Scientist: A phenylalanine sits on one of the target's helices, where the nanobody's CDR3 loop meets it. The target is tRNA 2-thiouridine synthesizing protein B from Thiopseudomonas alkaliphila.

Target sequence: MNQNLPATLHVVATSPYSQQELALCLMAYAATDQLLLVGDAVYGLVQLSGVLSQIAHAGQLYALEEDLQARNIHLPAGVKAINYVGFVELSIQAQRVCTW

Starting nanobody: QVQLAESGGGLVQAGGSLRLSCAASGRNTNLDGAGWFRQAPGKERDFVAGILRSGGSAYYADSVKGRFTITRDNYKNTLYLQMDSLKPEDTAVYYCKGLRLIGGGYEIYEVWGQGTLVTVSS

Computed backbone of the complex, before any changes:
């Protein structure tokens, strides 16, 4: 496994309640990846469960803090809130970025 | 779209220094972030250093911290990597990586250079 360098940063922007992008991303998700939820995808954090909970427990799940605040979503334990600076930092360090 | 070209690689003795350059050209050369990766033969590409457009914040892999310095010249649209106290394990092809935020801020456009070889002899 890559030590501290993520292989793929996945970015999902659509609600899991109306679109399939998050589900498809999770099917493709590898243990060395990271996941960033932006826009309406942050609604996936309202009831954190399943694979998302496992990714959060591994310290690999991020959410854009501006999008959480705009939607009044509380940050669950294990999930990391970042701003746009953090988004660019994660993207630089990743071997690749995949936007769903 | 933007293209990246690395230069400055070569052969250097252990303990020596090199300065790598990465020139951005073409359209949309205004990168939100940029960085360096390296790939030794038979290994995965490893992160070396990164720098943000705003504020000039720089960050480094542990293996190069204190020896390498990343900087950016906005007038020349050029990213630099100053490599000091070079070791044989620094031998690799060094790649420049650039990023632009697009799609209303939710999409990353990434671009890579073609690489420049650095060989550090003992």
């Amino acid at each position: 496994m890559n030590q501290n360098l993520p292989a793929t940063l996945h970015v999902v922007a659509t609600s899991p309640y109306s679109q399939q992008e998050l589900a498809l991303c999770l099917m493709a998700y590898a243990a060395t990846d990271q996941l960033l939820l932006v826009g309406d995808a942050v609604y996936g954090l309202v009831q954190l469960s399943g694979v998302l909970s496992q990714i959060a427990h591994a310290g690999q799940l991020y959410a854009l803090e501006e999008d959480l605040q705009a939607r009044n979503i509380h940050l669950p334990a294990g999930v990391k809130a970042i701003n746009y600076v953090g988004f660019v930092e994660l993207s630089i360090q990743a071997q690749r970025v995949c936007t769903w | 779209q933007v293209q990246l070209a690395e230069s400055g690689g070569g052969l250097v003795q252990a303990g020596g220094s090199l300065r790598l350059s990465c020139a951005a050209s073409g359209r949309n050369t205004n990168l939100d972030g940029a960085g360096w990766f390296r790939q030794a033969p038979g290994k995965e590409r490893d992160f070396v250093a990164g720098i943000l457009r705003s504020g000039g914040s720089a960050y480094y892999a542990d293996s190069v911290k204190g020896r390498f310095t990343i900087t950016r010249d906005n007038y020349k649209n050029t990213l630099y990597l100053q490599m000091d106290s070079l070791k044989p394990e620094d031998t690799a092809v060094y790649y420049c990586k650039g990023l632009r935020l697009i799609g209303g801020g939710y999409e990353i456009y990434e671009v890579w250079g073609q690489g420049t070889l650095v060989t550090v002899s003992s």

Colleague: That is Phe87, numbering each chain sequentially rather than by an antibody scheme. The site also includes the target's helical Val88, Ser91 and Ile92, and a strand carrying Val97. All structures and binding outcomes here are computational estimates, not measurements. Every mutation is in the nanobody and is compared with the working design, the best so far.

Scientist: Leu99 in CDR3 rests against the target's Ser91 and Ile92. Suppose p.Leu99Trp is introduced. What happens to binding?

Colleague: It is predicted to weaken. No reliable bound arrangement emerges, perhaps because the large indole ring cannot fit against the helix.

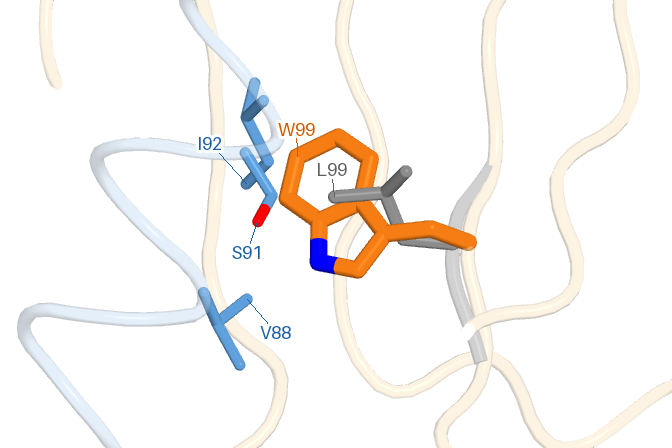
p.Leu99Trp overlaid on the earlier pose, with the old side chain gray, the new one orange, and target Val88, Ser91 and Ile92 blue. Each close-up shows one of several predicted models, with close polar atoms joined by dashes; a bond that most other predictions lack is treated as absent in the text.

Scientist: Gly35 in CDR1 just grazes the target's Ile92. Does p.Gly35Leu bring stronger binding?

Colleague: No, predicted binding weakens, and the nanobody's placement becomes uncertain. Glycine has no side chain, and there may be no room for one here.

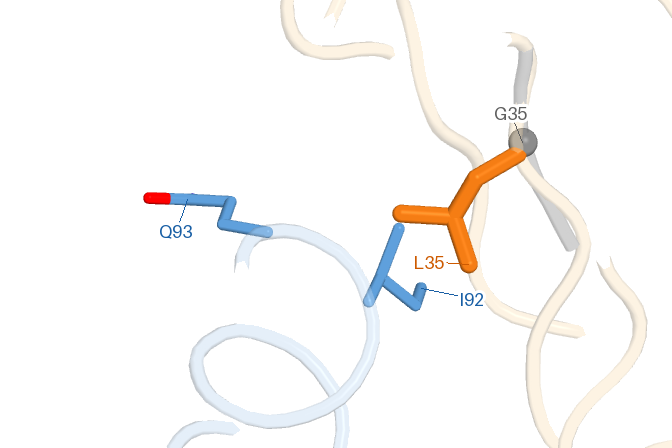
p.Gly35Leu overlaid on the earlier pose, near target Ile92 and Gln93.

Scientist: Leu101 in CDR3 lies against the target's Tyr84, Phe87 and Val88. Is p.Leu101Trp an upgrade or a downgrade?

Colleague: A predicted downgrade, with no dependable complex. Both side chains are hydrophobic, so shape seems the likelier problem. The starting sequence remains the working design.

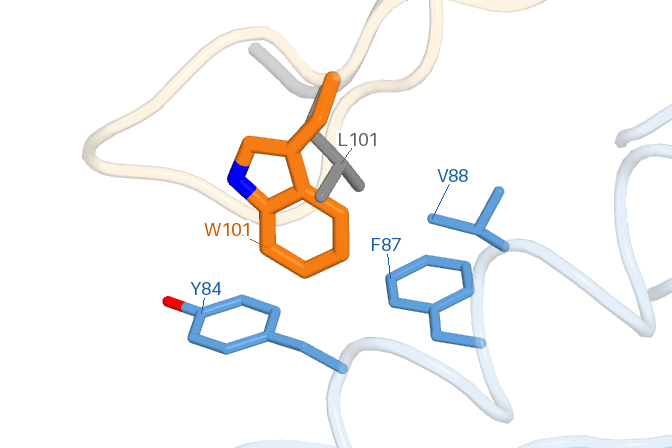
p.Leu101Trp beside target Tyr84, Phe87 and Val88.

Scientist: Ile108, also in CDR3, touches the target's Phe87, Ser91 and Val97. Would p.Ile108Val be preferred?

Colleague: Yes, it is predicted to bind far better and becomes the working design. Valine keeps Phe87 and Val97, and its backbone hydrogen-bonds to the target's Thr99. The binder's Lys97 now packs against Ile92, and its Tyr106 gains a hydrogen bond to the target's Gly39 backbone. Shedding one carbon may let the loop settle closer.

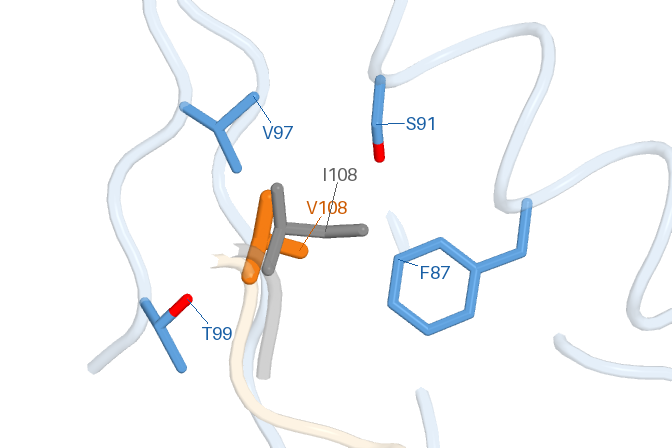
p.Ile108Val among target Phe87, Ser91, Val97 and Thr99.

Scientist: That CDR3 Tyr106 contacts the target's Val38, Gly39 and Asp67, hydrogen-bonding to the last two. What would p.Tyr106Thr do?

Colleague: Binding would probably weaken. Threonine touches the target's Ala13 and Val38 but makes neither hydrogen bond, and the binder's Glu44 loses contact with the target's Asn4. Threonine has a hydroxyl too, but presumably lacks the reach.

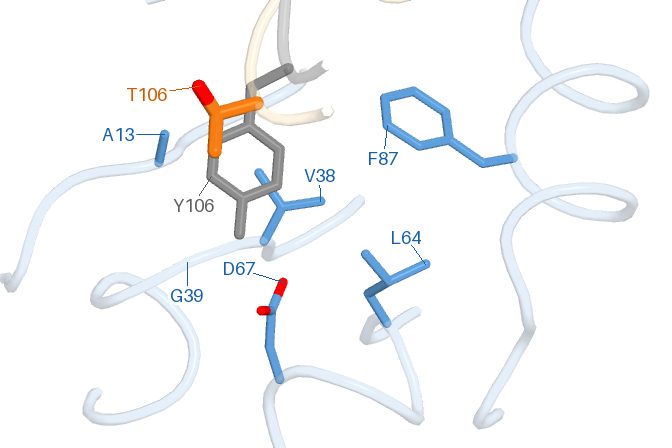
p.Tyr106Thr near target Ala13, Val38, Gly39 and Asp67.

Scientist: Does p.Tyr106Asp, replacing the same ring and hydroxyl, strengthen binding?

Colleague: No, it is expected to weaken it. Aspartate only brushes the target's Ala13 and Thr99, and a new contact between the binder's Leu99 and the target's Val88 does not compensate. It is short, and its negative charge may be unwelcome near Asp67.

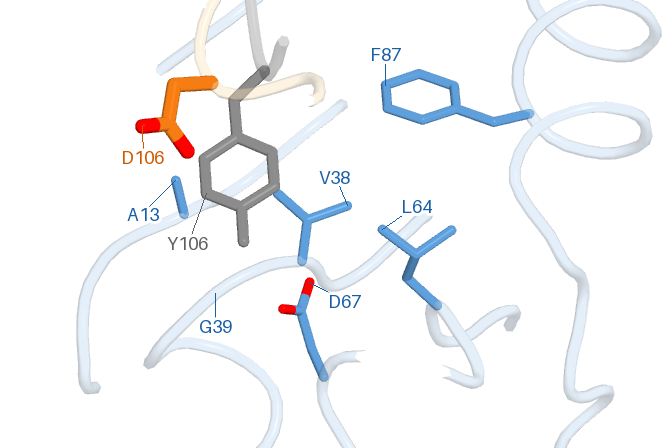
p.Tyr106Asp near target Ala13, Val38, Gly39 and Asp67.

Scientist: Next door, Gly105 lightly touches the target's Tyr84 and Phe87. Is p.Gly105Phe a step up or down?

Colleague: Down, by prediction. The ring packs against Tyr84, the binder's Asp32 hydrogen-bonds to that tyrosine, and Leu99 reaches Val88, while the binder's Leu52 loses the target's Glu89. These contacts don't explain the decline; the loop may need glycine's backbone freedom.

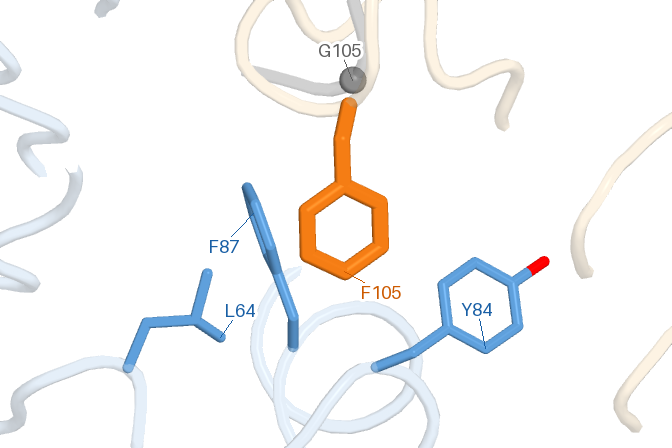
p.Gly105Phe beside target Leu64, Tyr84 and Phe87.

Scientist: In the working design, Leu99 leans on the target's Ser91. Would p.Leu99Phe be the better choice?

Colleague: No, it is predicted to bind far worse and finds no convincing position on the target. As with tryptophan, a rigid ring seems a poor match for this spot.

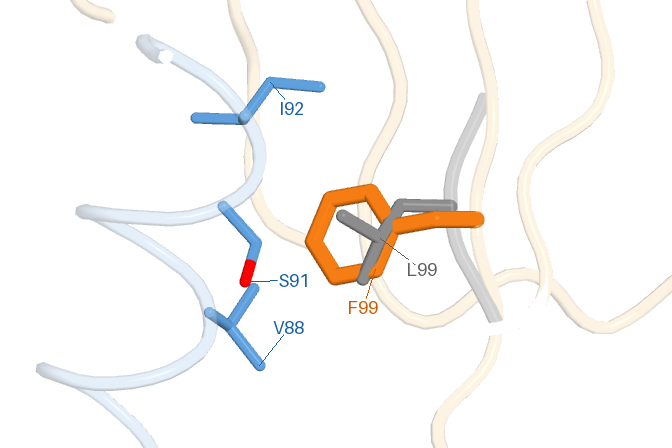
p.Leu99Phe near target Val88, Ser91 and Ile92.

Scientist: Leu52 in CDR2 sits against the target's Val88 and Glu89. Suppose we take p.Leu52Gly. What happens?

Colleague: Binding would likely improve, so this joins p.Ile108Val in the working design. Glycine makes no lasting target contact, but the binder's Leu99 now packs against Val88. Removing the leucine may let the helix sit better against CDR3, which would mean its contacts cost more than they contribute.

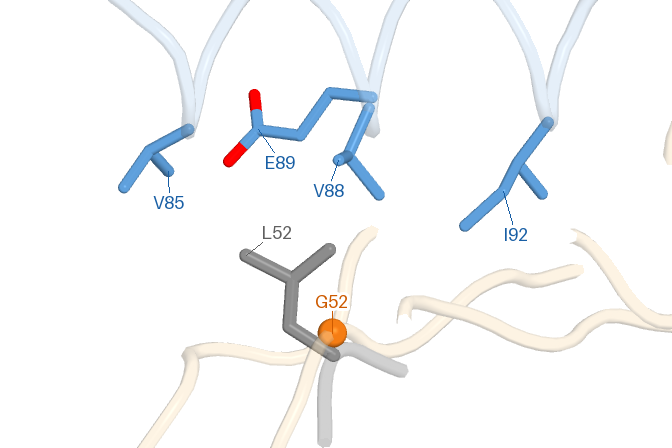
p.Leu52Gly near target Val85, Val88, Glu89 and Ile92.

Scientist: Gly35 still skims the target's Ile92. Does p.Gly35Ala give stronger binding?

Colleague: No, computed binding weakens. Alanine touches Ile92 just as faintly, and the binder's Leu99 loses Val88. Even a methyl group may disturb the neighboring packing.

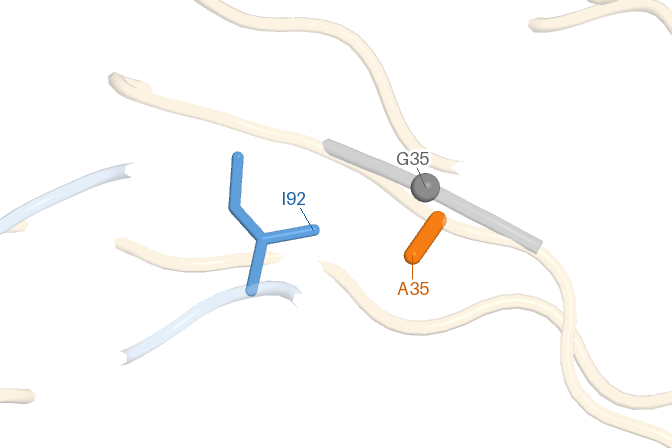
p.Gly35Ala beside target Ile92.

Scientist: Leu99 now meets the target's Val88, Ser91 and Ile92. Is p.Leu99Ile an upgrade or a downgrade?

Colleague: A predicted upgrade, and it is carried forward. Isoleucine keeps Val88 and Ser91, though not Ile92, and the backbone of the binder's Gly105 gains a hydrogen bond to the target's Tyr84. Isoleucine is leucine's size but branches nearer the backbone, which may position CDR3 more favorably.

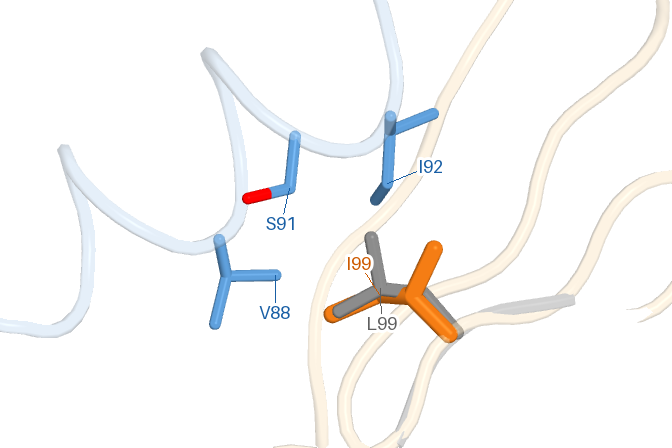
p.Leu99Ile against target Val88, Ser91 and Ile92.

Scientist: Gly33 in CDR1 makes marginal contact with the target's Val88 and Ile92. Would p.Gly33Lys be preferred over the working design?

Colleague: No, its predicted binding is far worse, with no trustworthy placement. A long, charged side chain probably has trouble fitting beside those hydrophobic residues.

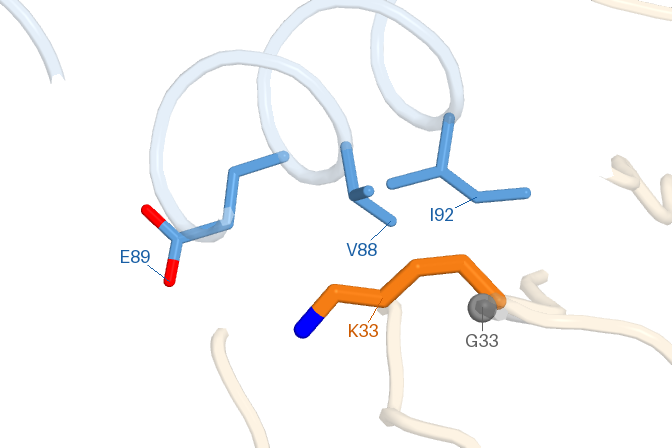
p.Gly33Lys near target Val88, Glu89 and Ile92.

Scientist: Val108 packs against the target's Phe87, Ser91 and Val97, with its backbone bonded to Thr99. What would follow from p.Val108Phe?

Colleague: Binding would probably weaken sharply. Phenylalanine touches Val97 and Thr99 but loses Phe87, Ser91 and the hydrogen bond. The binder's Ile99 also loses Val88, Gly105 its bond to Tyr84, and Tyr106 its packing against Asp67. Losses this widespread suggest that the ring displaces the loop.

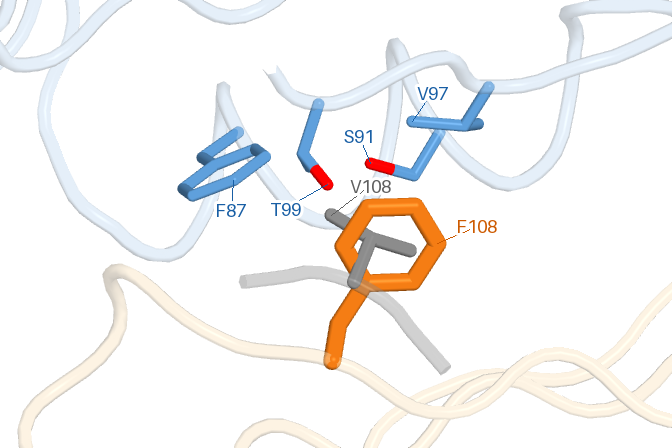
p.Val108Phe among target Phe87, Ser91, Val97 and Thr99.

Scientist: Ile99 rests on the target's Val88 and Ser91. Does p.Ile99Phe strengthen binding?

Colleague: No, predicted binding falls steeply, and the complex is poorly defined. Phenylalanine fares badly here with either leucine or glycine at binder position 52, which points to a local misfit.

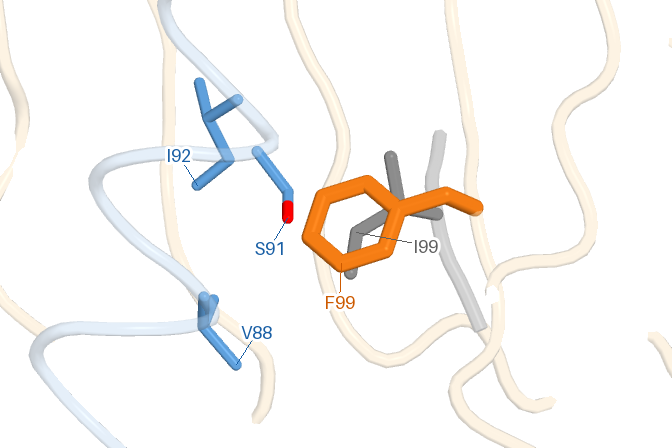
p.Ile99Phe near target Val88, Ser91 and Ile92.

Scientist: Gly33 is still at the edge of the target's Val88 and Ile92. Is p.Gly33Trp a gain or a loss?

Colleague: A large predicted loss, without a credible bound arrangement. Tryptophan is uncharged yet fares like lysine, so bulk or the loss of glycine's flexibility is a likelier shared cause than charge.

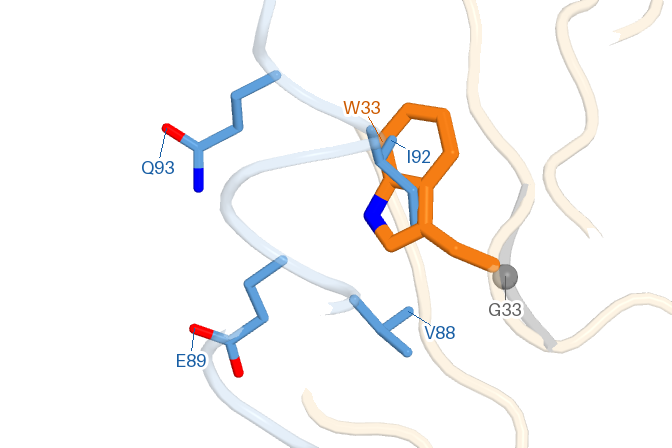
p.Gly33Trp overlaid on the earlier pose, near target Val88, Glu89, Ile92 and Gln93.

Scientist: And p.Gly35Tyr, where glycine only just reaches the target's Ile92? Would that be favored?

Colleague: No, the working design is predicted to bind far better, and the mutant's placement is unresolved. Alanine, leucine and tyrosine all do worse here, suggesting that this position needs to stay free of a side chain.

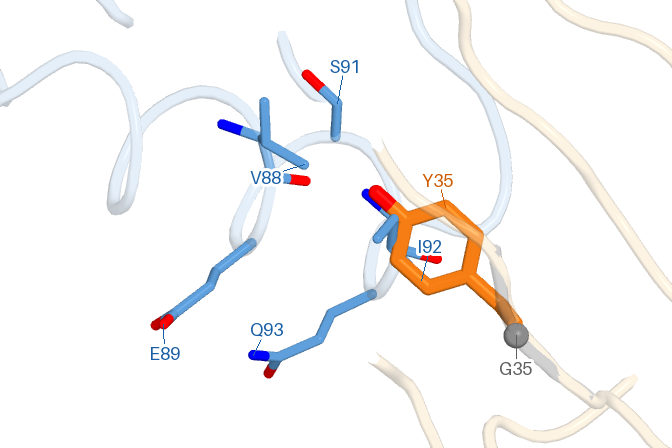
p.Gly35Tyr overlaid on the earlier pose, near target Val88, Ser91 and Ile92.

Scientist: Tyr106 now covers the target's Ala13, Val38, Gly39 and Asp67, with both its hydrogen bonds. Suppose it becomes p.Tyr106Trp. How does binding respond?

Colleague: It is expected to weaken. Tryptophan still packs against Ala13, Val38 and Gly39, but loses Asp67 and both bonds, and the binder's Gly105 loses its bond to Tyr84. A ring alone seems insufficient; tyrosine also puts a hydroxyl at its far end.

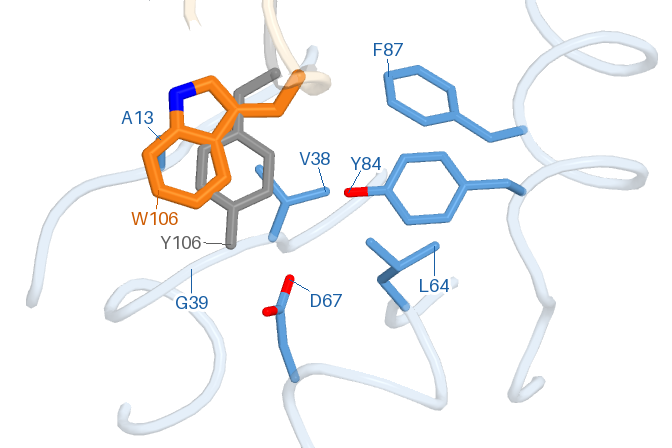
p.Tyr106Trp near target Ala13, Val38, Gly39 and Asp67.

Scientist: Ala34 in CDR1 has only a glancing contact with the target's Ile92. Does p.Ala34Met bring stronger binding?

Colleague: No, predicted binding about matches the working design, which keeps alanine. Methionine likewise just brushes Ile92. Its side chain may point away from the interface, explaining why bulk is tolerated between two sensitive glycines.

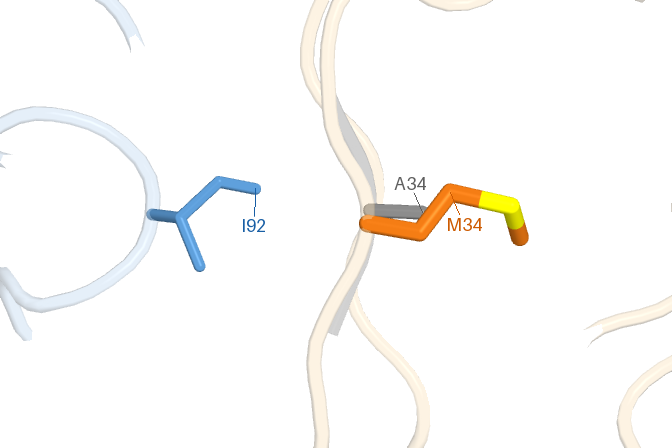
p.Ala34Met beside target Ile92.

Scientist: Asp32 in CDR1 grazes the target's Val88. Is p.Asp32Asn an upgrade or a downgrade?

Colleague: Neither; it is a predicted sideways move and is not kept. Asparagine makes the same faint contact, so the negative charge appears to matter little.

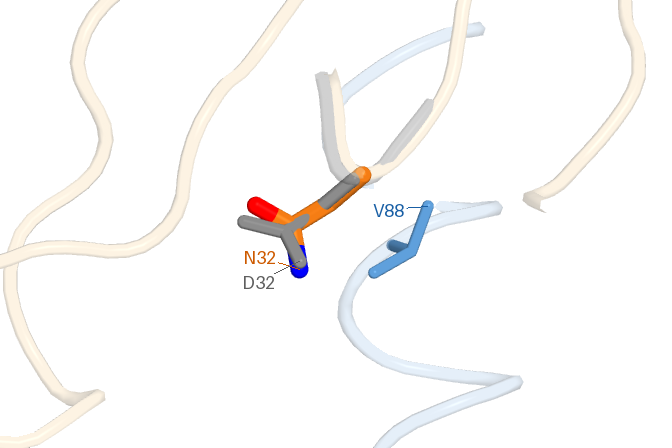
p.Asp32Asn beside target Val88.

Scientist: Which design comes out best overall?

Colleague: The one carrying p.Leu52Gly/p.Leu99Ile/p.Ile108Val. It is predicted to bind far better than the start, with a confidently modelled interface.

Final sequence: QVQLAESGGGLVQAGGSLRLSCAASGRNTNLDGAGWFRQAPGKERDFVAGIGRSGGSAYYADSVKGRFTITRDNYKNTLYLQMDSLKPEDTAVYYCKGIRLIGGGYEVYEVWGQGTLVTVSS

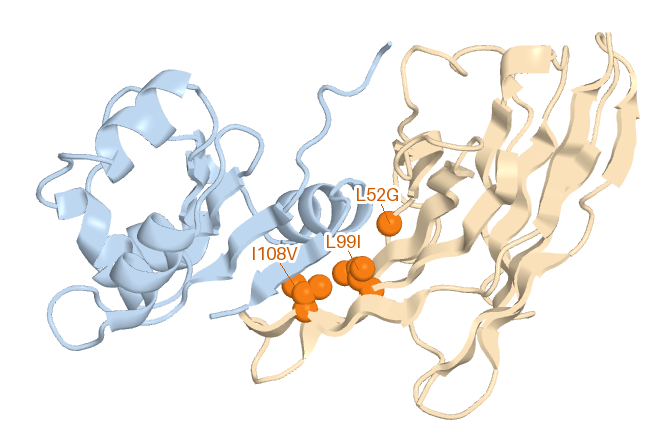
The final complex, target pale blue and binder pale orange, with side chains that differ from the start as orange spheres.

Scientist: So what does this target want from a binder?

Colleague: The predictions favor modest aliphatic side chains in CDR3 against the target's helix and strand: Ile99 on Val88 and Ser91, Leu101 on Tyr84, Phe87 and Val88, and Val108 on Phe87, Ser91 and Val97. At binder position 106 they favor tyrosine, which combines packing with hydrogen bonds to the target's Gly39 and Asp67.

Other binder contacts are present in the model but untested by mutation. Lys97 hydrogen-bonds to the target backbone at Ser91, Ile92 and Ala94, Glu110 to the backbone of Val97, and Arg45 through its own backbone to Gln95. The binder's Phe37, Phe47 and Tyr59 pack around the target's Gln93.

The predictions also favor glycine at binder positions 33, 35, 52 and 105, while 32 and 34 tolerate the changes tried. They argue against aromatic rings at 99, 101 and 108, and against short polar residues or tryptophan at 106. Here a close fit appears to count for more than added bulk.